# An antibody Fv against a bacterial YqcC-like protein

The target is a bacterial YqcC-like domain-containing protein, or possibly one domain of it. The site is a largely helical surface with adjoining loops, presenting both hydrophobic and charged side chains.

Target sequence: MSIEKQILYKLQLIEATMKTVGTWKDYPPKPEAFESSEPFCINTMSADEWLQWVLIPRMRALIEKKASLPTAFSIAPYFEEVYKEEIERLLPLLEHLRALDSLFTQDA

Starting antibody Fv: VH: QVQLVQSGAEVKKPGASVKVSCKAFGYTFTDNLIHWVRQAPGQGLEWVGWIQAKSGDTNYAQKFQGRVTMTRDTSISTAYMELSRLRSDDTAVYYCARETPDFLEPTGLDYWGQGTMVTVSS VL: DIQMTQSPSSVSASVGDRVTIACRASQSVYTEFNWYQQRPGKAPQLLIYAAKKLQSGVPSRFSGSGSGTDFTLTINSLQPEDFATYYCQQSVRNPYTFGGGTKLEIK

Structure prediction before any mutation:
Amino acid sequence: MSIEKQILYKLQLIEATMKTVGTWKDYPPKPEAFESSEPFCINTMSADEWLQWVLIPRMRALIEKKASLPTAFSIAPYFEEVYKEEIERLLPLLEHLRALDSLFTQDA
Amino acid sequence: QVQLVQSGAEVKKPGASVKVSCKAFGYTFTDNLIHWVRQAPGQGLEWVGWIQAKSGDTNYAQKFQGRVTMTRDTSISTAYMELSRLRSDDTAVYYCARETPDFLEPTGLDYWGQGTMVTVSS
Amino acid sequence: DIQMTQSPSSVSASVGDRVTIACRASQSVYTEFNWYQQRPGKAPQLLIYAAKKLQSGVPSRFSGSGSGTDFTLTINSLQPEDFATYYCQQSVRNPYTFGGGTKLEIK
Repeated sequence: MSIEKQILYKLQLIEATMKTVGTWKDYPPKPEAFESSEPFCINTMSADEWLQWVLIPRMRALIEKKASLPTAFSIAPYFEEVYKEEIERLLPLLEHLRALDSLFTQDA
Repeated sequence: QVQLVQSGAEVKKPGASVKVSCKAFGYTFTDNLIHWVRQAPGQGLEWVGWIQAKSGDTNYAQKFQGRVTMTRDTSISTAYMELSRLRSDDTAVYYCARETPDFLEPTGLDYWGQGTMVTVSS
Repeated sequence: DIQMTQSPSSVSASVGDRVTIACRASQSVYTEFNWYQQRPGKAPQLLIYAAKKLQSGVPSRFSGSGSGTDFTLTINSLQPEDFATYYCQQSVRNPYTFGGGTKLEIK
């Protein structure tokens, strides 16, 4: 299975898991939240919002356009920190995020 | 400076084909998508499709599927759009436009060719 | 296919006015959303990408906002060169689709 298909599958698992654990929202962040120049929009969005409204759609769009993927990618450490107080509930989501990261380090 | 230069105007009869060229200057041609967008007289913009300059992969709008072929020649940094079985409602200006996909943020069609008028009349 | 609905279809305004143009997507396009300006007889030019980011060389009187399905383009203190047709566009998935356009005319 191509790296692109593997990434798409992991994004599907992340989306499904976010819906199951309740971090997937029906509404976007306010438009101003997308104006951040900080990594992960850390100053204007929650980690869950960034994952749902920035990362997932961005990655899907790149793959659909047949564009080059990043050669280095690591988001799981950010979510490990954010989720540390809810580890037991959010572990399934975190495992999928780690798996997504590993697709980029193994193919570098 | 980035520039896209298109071939000259064409007049065609219904049933014929047209091939429009788009030559790229001032950037690395293979890093980009080339889109084709048309505009009938007095009308809005209509997306025809794109070609990925490096791989040659294409994506076409459904209404053009089976009639449009997009190609490129990387040795001369040129994209082509060929539209076959022309009808009078294909009369339009055809633009090529560049997209440079980026992981960090969404991108738009940042440079456009001057347009190529294609007139289909009997 | 994602339908892009622009409103209004035309606006009549004077130099110095503030004008707002709306665009609605039939489903979320997140921030994969662009605005183009087309002057009569010219190719379109990218004005705003990623919903709100100004393309190089675009004056600061232009601003974009929105995410998801509802987007706006605002022109503060309209100038003579701003009389043109404006198009929104989504780029989240194929086929890319444009709004029907908004023609901005001098009053």

Every structure and binding outcome described here is predicted by computation, not measured. Binder residues are marked HC (heavy chain) or LC (light chain), and numbering runs sequentially along each chain instead of following an antibody convention. Each mutant is compared with the reference, the best design so far, which at first is the starting Fv.

## HC CDR1 and target K65

Changing L to N at HC position 33 is expected to hurt. The leucine rests against target K65, whereas the asparagine mutant cannot be placed reliably on the target. Lysine has a long hydrocarbon stem beneath its charge, and a small polar amide may cover that stem poorly.

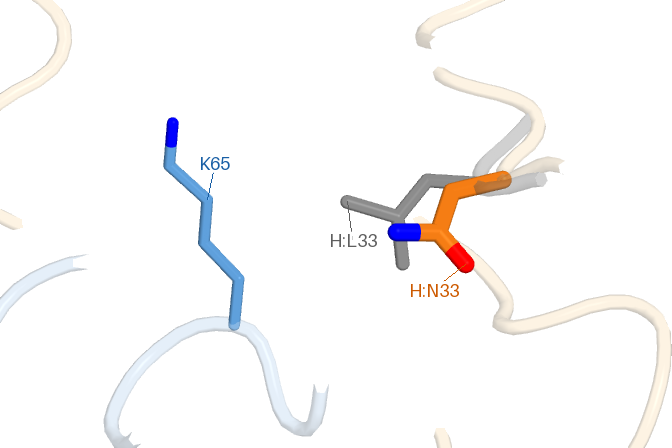
L to N at HC position 33, overlaid on the reference pose near target K65, with the old side chain gray, the new one orange and target residues blue. Throughout, dashed lines are the polar contacts of just the one model drawn; a bond that most other predictions lack is treated as absent in the text.

A mutation of L to Y at HC position 33 is also expected to hurt. Again, no dependable pose emerges to compare with the leucine's contact on target K65. Taken with asparagine, this suggests a preference for a medium-sized nonpolar side chain, and leucine stays.

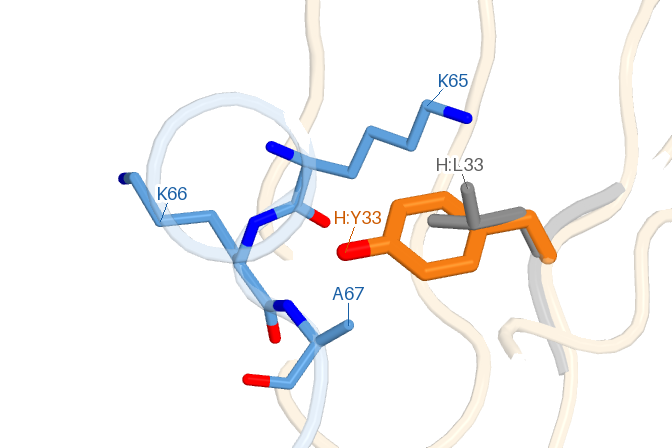
L to Y at HC position 33, overlaid on the reference pose beside target K65, K66 and A67.

## LC CDR1 and the target's helical face

Replacing E with F at LC position 32 is expected to help greatly. The glutamate forms salt bridges with target R58 and K65; the phenylalanine instead lies against target P57, R58 and A61. Elsewhere, HC Q52 gains a hydrogen bond to the backbone of target K66, HC D57 reaches that same residue, and HC F103 meets target R58, while HC E99 loses its packing against target K65.

Charged groups must shed water to pair, so covering this helix with a ring may be worth more than the salt bridges. This mutant becomes the reference.

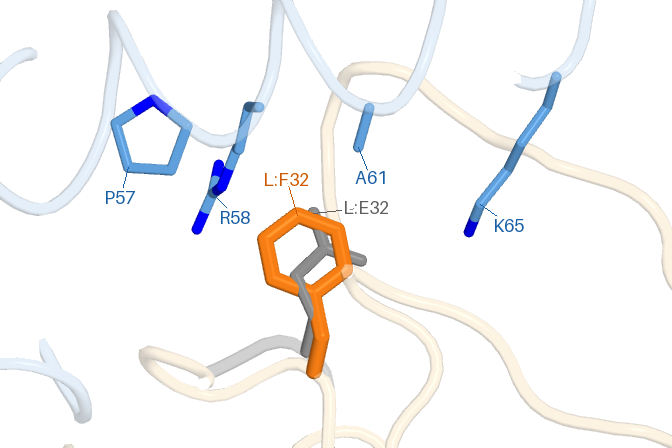
E to F at LC position 32, with target P57, R58, A61 and K65.

Nearby, Y to M at LC position 30 is expected to hurt badly. The tyrosine sits against target W53 and P57, but with methionine the binding arrangement is uncertain. Aromatic rings pair well with tryptophan and proline, and a flexible chain probably cannot replace that flat surface.

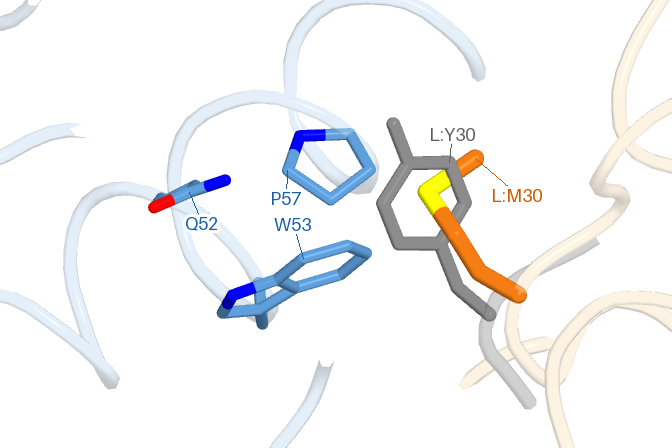
Y to M at LC position 30, with target Q52, W53 and P57.

## HC CDR3 and the LC loops

Together, P to I at HC position 101 and F to W at HC position 103 are expected to hurt considerably. Isoleucine touches target K65 and A67, as proline does. Tryptophan keeps phenylalanine's contacts with target R58 and with the hydrophobic patch formed by target L55, M59, L62, P70 and F73. These unchanged partners do not explain the loss.

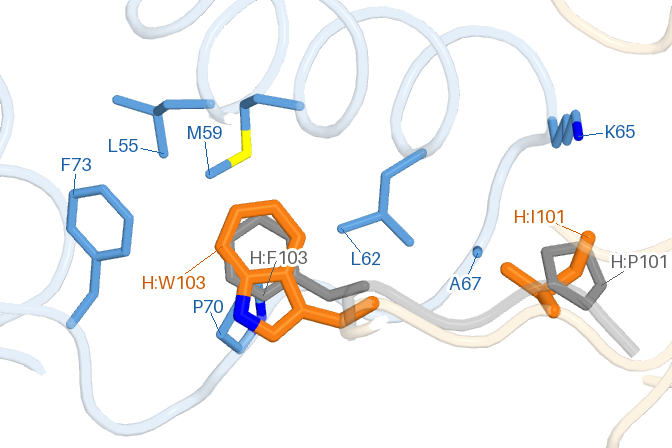
P to I at HC position 101 and F to W at HC position 103, with target L55, M59, L62, K65, A67, P70 and F73.

On its own, F to W at HC position 103 is expected to hurt, though less than the pair. It again meets the same target residues, so the larger ring may simply fit less comfortably. The comparison suggests that isoleucine adds a cost in the double mutant, perhaps because proline helps hold the loop's shape. Neither mutation is kept.

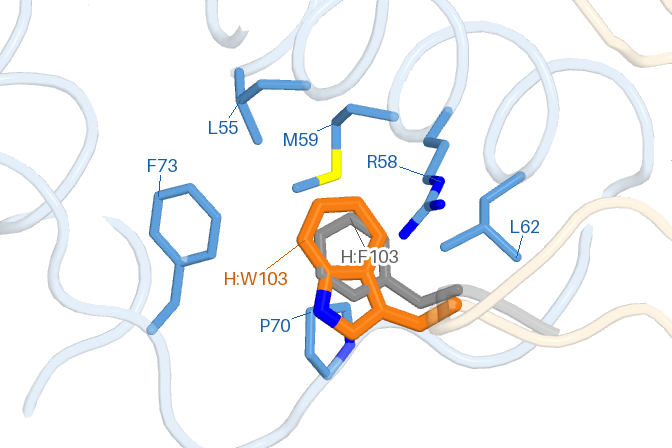
F to W at HC position 103, with target L55, R58, M59, L62, P70 and F73.

The mutation of K to S at LC position 52 is expected to help. Lysine lies against target E35 and forms a salt bridge with it, while serine offers it a hydrogen bond. An exposed salt bridge often contributes little, and the short serine may make a polar contact with less loss of flexibility. It joins LC F32 in the reference.

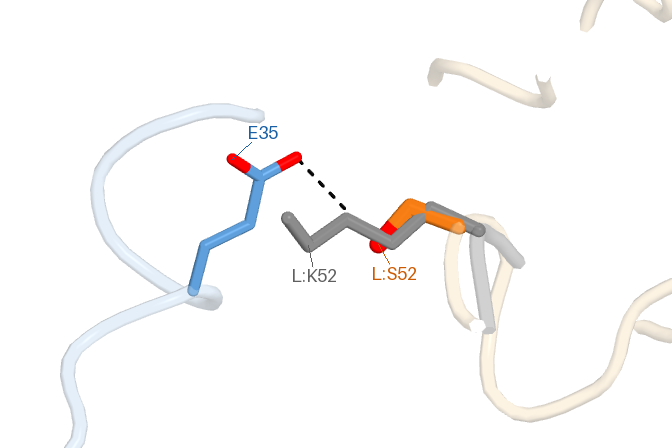
K to S at LC position 52, with target E35.

Reversing a charge, E to R at HC position 105, is expected to hurt. Both side chains only graze target R58, so direct contacts say little. Repulsion between the two arginines is one possible cause, and the glutamate stays.

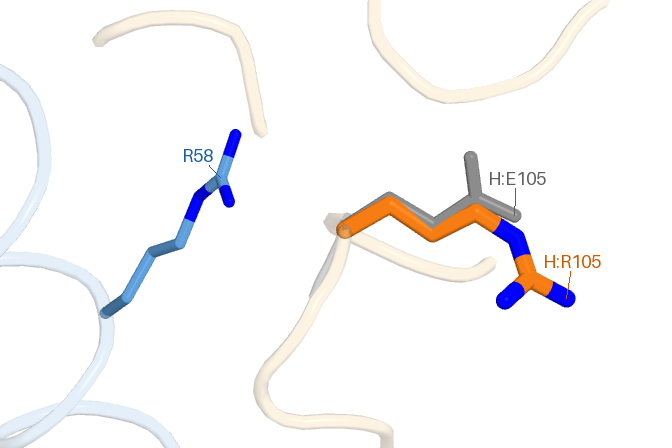
E to R at HC position 105, with target R58.

Combining L to D at HC position 104 with F to H at LC position 32 is expected to help. Aspartate preserves leucine's backbone hydrogen bond to target R58. Histidine still leans on that arginine but gives up phenylalanine's contacts with target P57 and A61. HC F103 gains a backbone hydrogen bond to target R58, LC S52 settles against target E35, and LC N94 loses a hydrogen bond to target E64.

Extra negative charge near the arginine could be favorable, but neither mutation is tested alone, so the credit belongs to the pair. Both are carried forward.

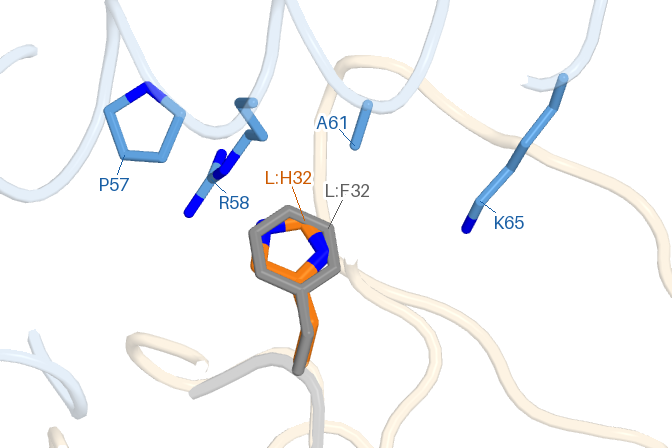
F to H at LC position 32, with target P57, R58, A61 and K65.

## The CDR3 loops around target K65

A mutant with E to D at HC position 99 and R to K at LC position 93 is expected to make little difference. Aspartate keeps the salt bridge to target K65 and adds packing there, while either residue at LC position 93 only brushes target E64.

Hydrogen bonds appear from HC T107 to target K65 and from LC N94 to target E64. However, LC N94 and LC H32 lose their packing, and LC S91 loses its backbone hydrogen bond to target K65. These shifts may cancel, and the reference is unchanged.

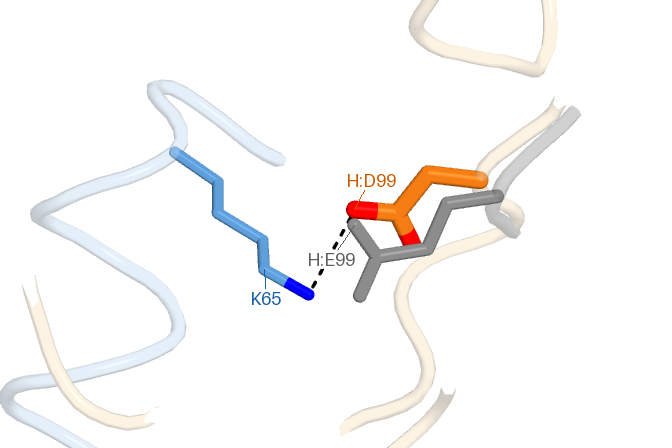
E to D at HC position 99, with target K65.

Pairing S to E at LC position 91 with Y to R at LC position 96 is expected to hurt severely. Glutamate trades serine's backbone hydrogen bond to target K65 for a salt bridge. Arginine puts a positive charge beside that lysine, where tyrosine provides packing and a hydrogen bond. LC H32 gains contact with target P57, but HC Q52, P101 and F103 each lose an interaction. Repulsion or crowding could be responsible, and the two mutations cannot be separated here.

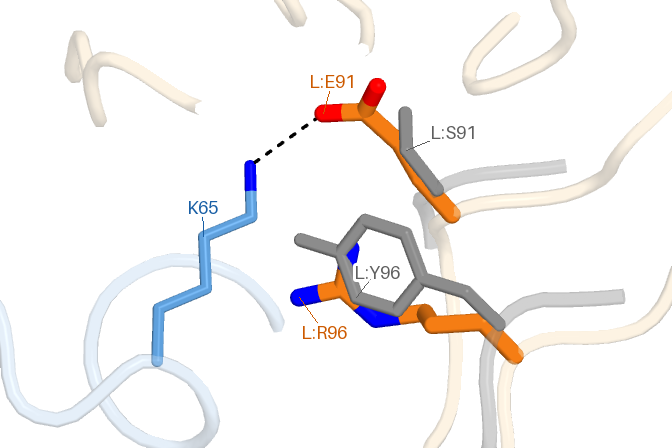
S to E at LC position 91 and Y to R at LC position 96, with target K65.

The single mutation of S to R at LC position 91 is likewise expected to hurt a great deal. Serine makes its backbone hydrogen bond to target K65, whereas the arginine mutant has no trustworthy pose. Both mutants with a long, charged residue here fare poorly despite opposite charges, which suggests that space is limited.

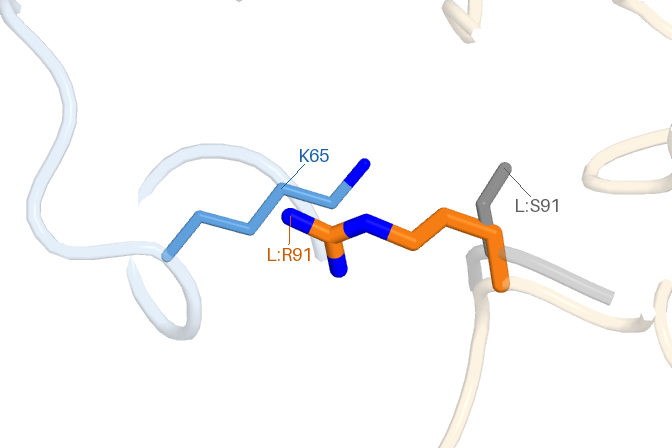
S to R at LC position 91, overlaid on the reference pose near target K65.

Changing T to E at HC position 107 is expected to hurt. Threonine makes only glancing contact with target K65, and glutamate finds no stable partner. That lysine also loses its packing with HC P101 and LC Y96 and its hydrogen bond to the LC S91 backbone.

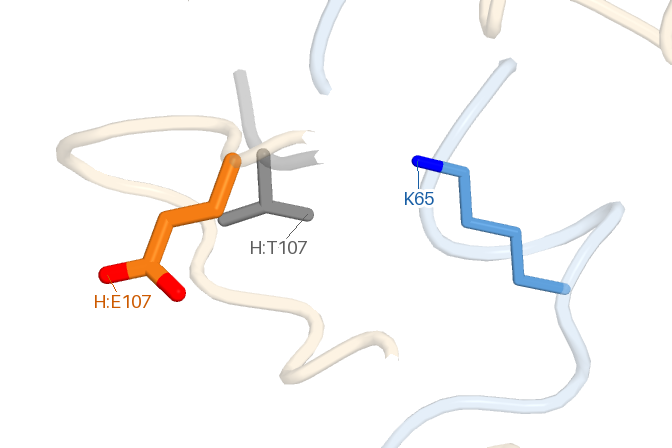
T to E at HC position 107, with target K65.

The shorter acid, T to D at HC position 107, is expected to hurt too. Aspartate replaces threonine's light touch with no lasting contact, and LC Y96 again loses its packing against target K65. Since HC E99 already pairs with that lysine, another acid may only disturb its surroundings. Threonine stays.

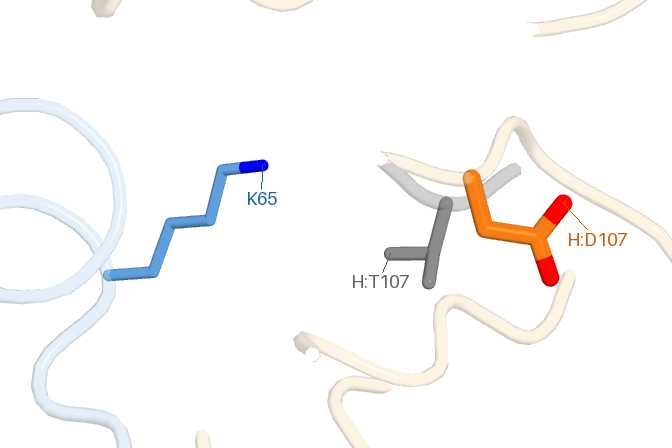
T to D at HC position 107, with target K65.

A mutation of Y to Q at LC position 96 is expected to be roughly neutral. Glutamine scarcely reaches target K65, giving up tyrosine's hydrogen bond and packing, while LC N94 regains a hydrogen bond to target E64. That gain may compensate, or the tyrosine's contacts may matter less than they appear to. The reference keeps tyrosine.

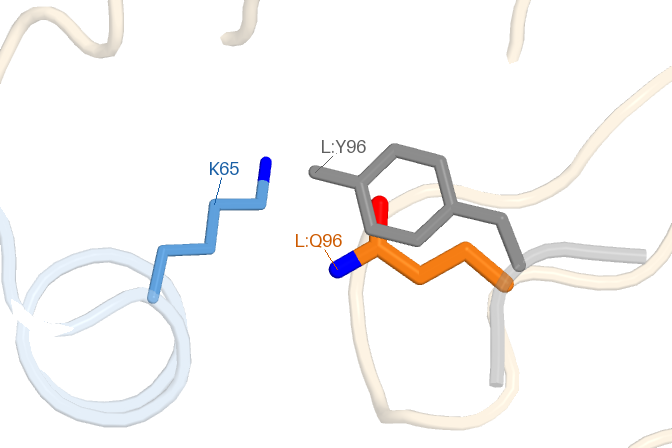
Y to Q at LC position 96, with target K65.

## The hydrophobic patch and its surroundings

Together, F to Y at HC position 103 and V to Y at LC position 92 are expected neither to help nor to hurt. HC Y103 keeps the hydrophobic patch and the backbone hydrogen bond to target R58, and adds packing against that arginine. LC Y92 lies on target P57 and A61, whereas valine only skims target A61 and E64.

LC N94 gains a hydrogen bond, but LC H32 and LC Y96 lose their packing against target R58 and K65, respectively. Contact seems merely to be redistributed, and neither mutation is kept.

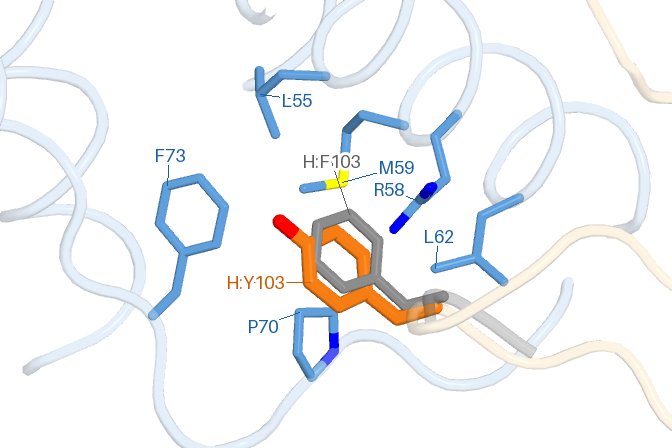
F to Y at HC position 103, with target L55, R58, M59, L62, P70 and F73.

Combining L to W at HC position 33 with F to L at HC position 103 is expected to hurt sharply. The original residues cover target K65 and the hydrophobic patch, respectively, but the mutant cannot be positioned with confidence. Tryptophan may crowd the first site and leucine may underfill the second, though their separate effects are unknown.

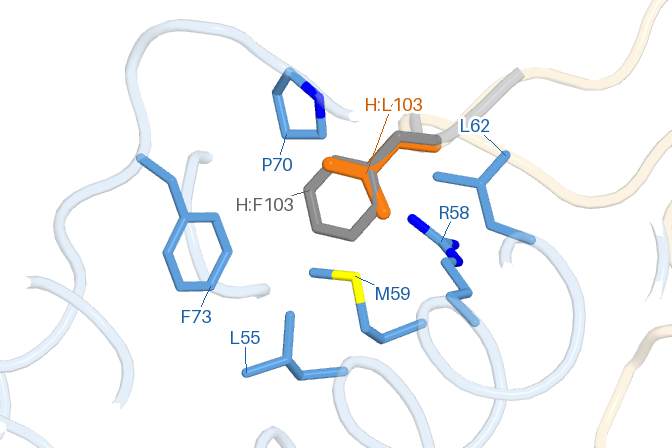
F to L at HC position 103, with target L55, R58, M59, L62, P70 and F73.

## The interface as a whole

The best design carries L to D at HC position 104, E to H at LC position 32 and K to S at LC position 52. It is predicted to be a far better binder than the starting Fv, and its interface is modelled with confidence.

Final sequence: VH: QVQLVQSGAEVKKPGASVKVSCKAFGYTFTDNLIHWVRQAPGQGLEWVGWIQAKSGDTNYAQKFQGRVTMTRDTSISTAYMELSRLRSDDTAVYYCARETPDFDEPTGLDYWGQGTMVTVSS VL: DIQMTQSPSSVSASVGDRVTIACRASQSVYTHFNWYQQRPGKAPQLLIYAASKLQSGVPSRFSGSGSGTDFTLTINSLQPEDFATYYCQQSVRNPYTFGGGTKLEIK

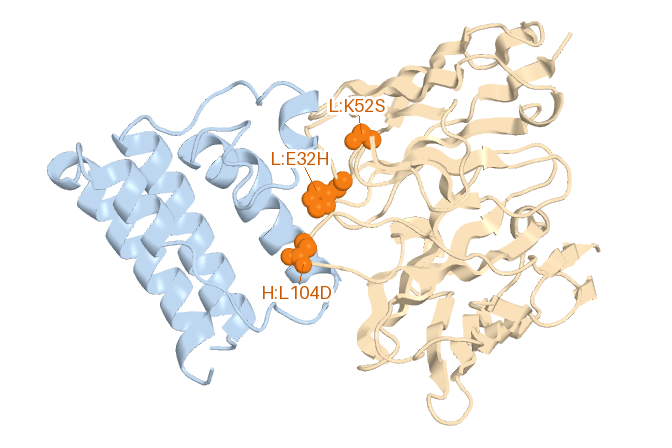
The whole final complex, with the target pale blue, the binder pale orange and side chains that differ from the start as orange spheres.

The predictions favor rings on the target's helical face and hydrophobic patch. That means tyrosine at LC position 30, phenylalanine or histidine in place of glutamate at LC position 32, and a phenylalanine-sized ring at HC position 103. Histidine is supported only in combination with HC D104, both contacting target R58. Beside target E35, a small polar serine is preferred to lysine at LC position 52.

Around target K65, the predictions favor keeping leucine at HC position 33, an acid at HC position 99, proline at HC position 101 and a small serine at LC position 91. LC position 96 accepts tyrosine or glutamine.

They disfavor tryptophan at HC position 103, acids at HC position 107, long charged residues at LC position 91, and new arginines near target R58 or K65. On this surface, a well-fitting side chain appears to count for more than an additional salt bridge.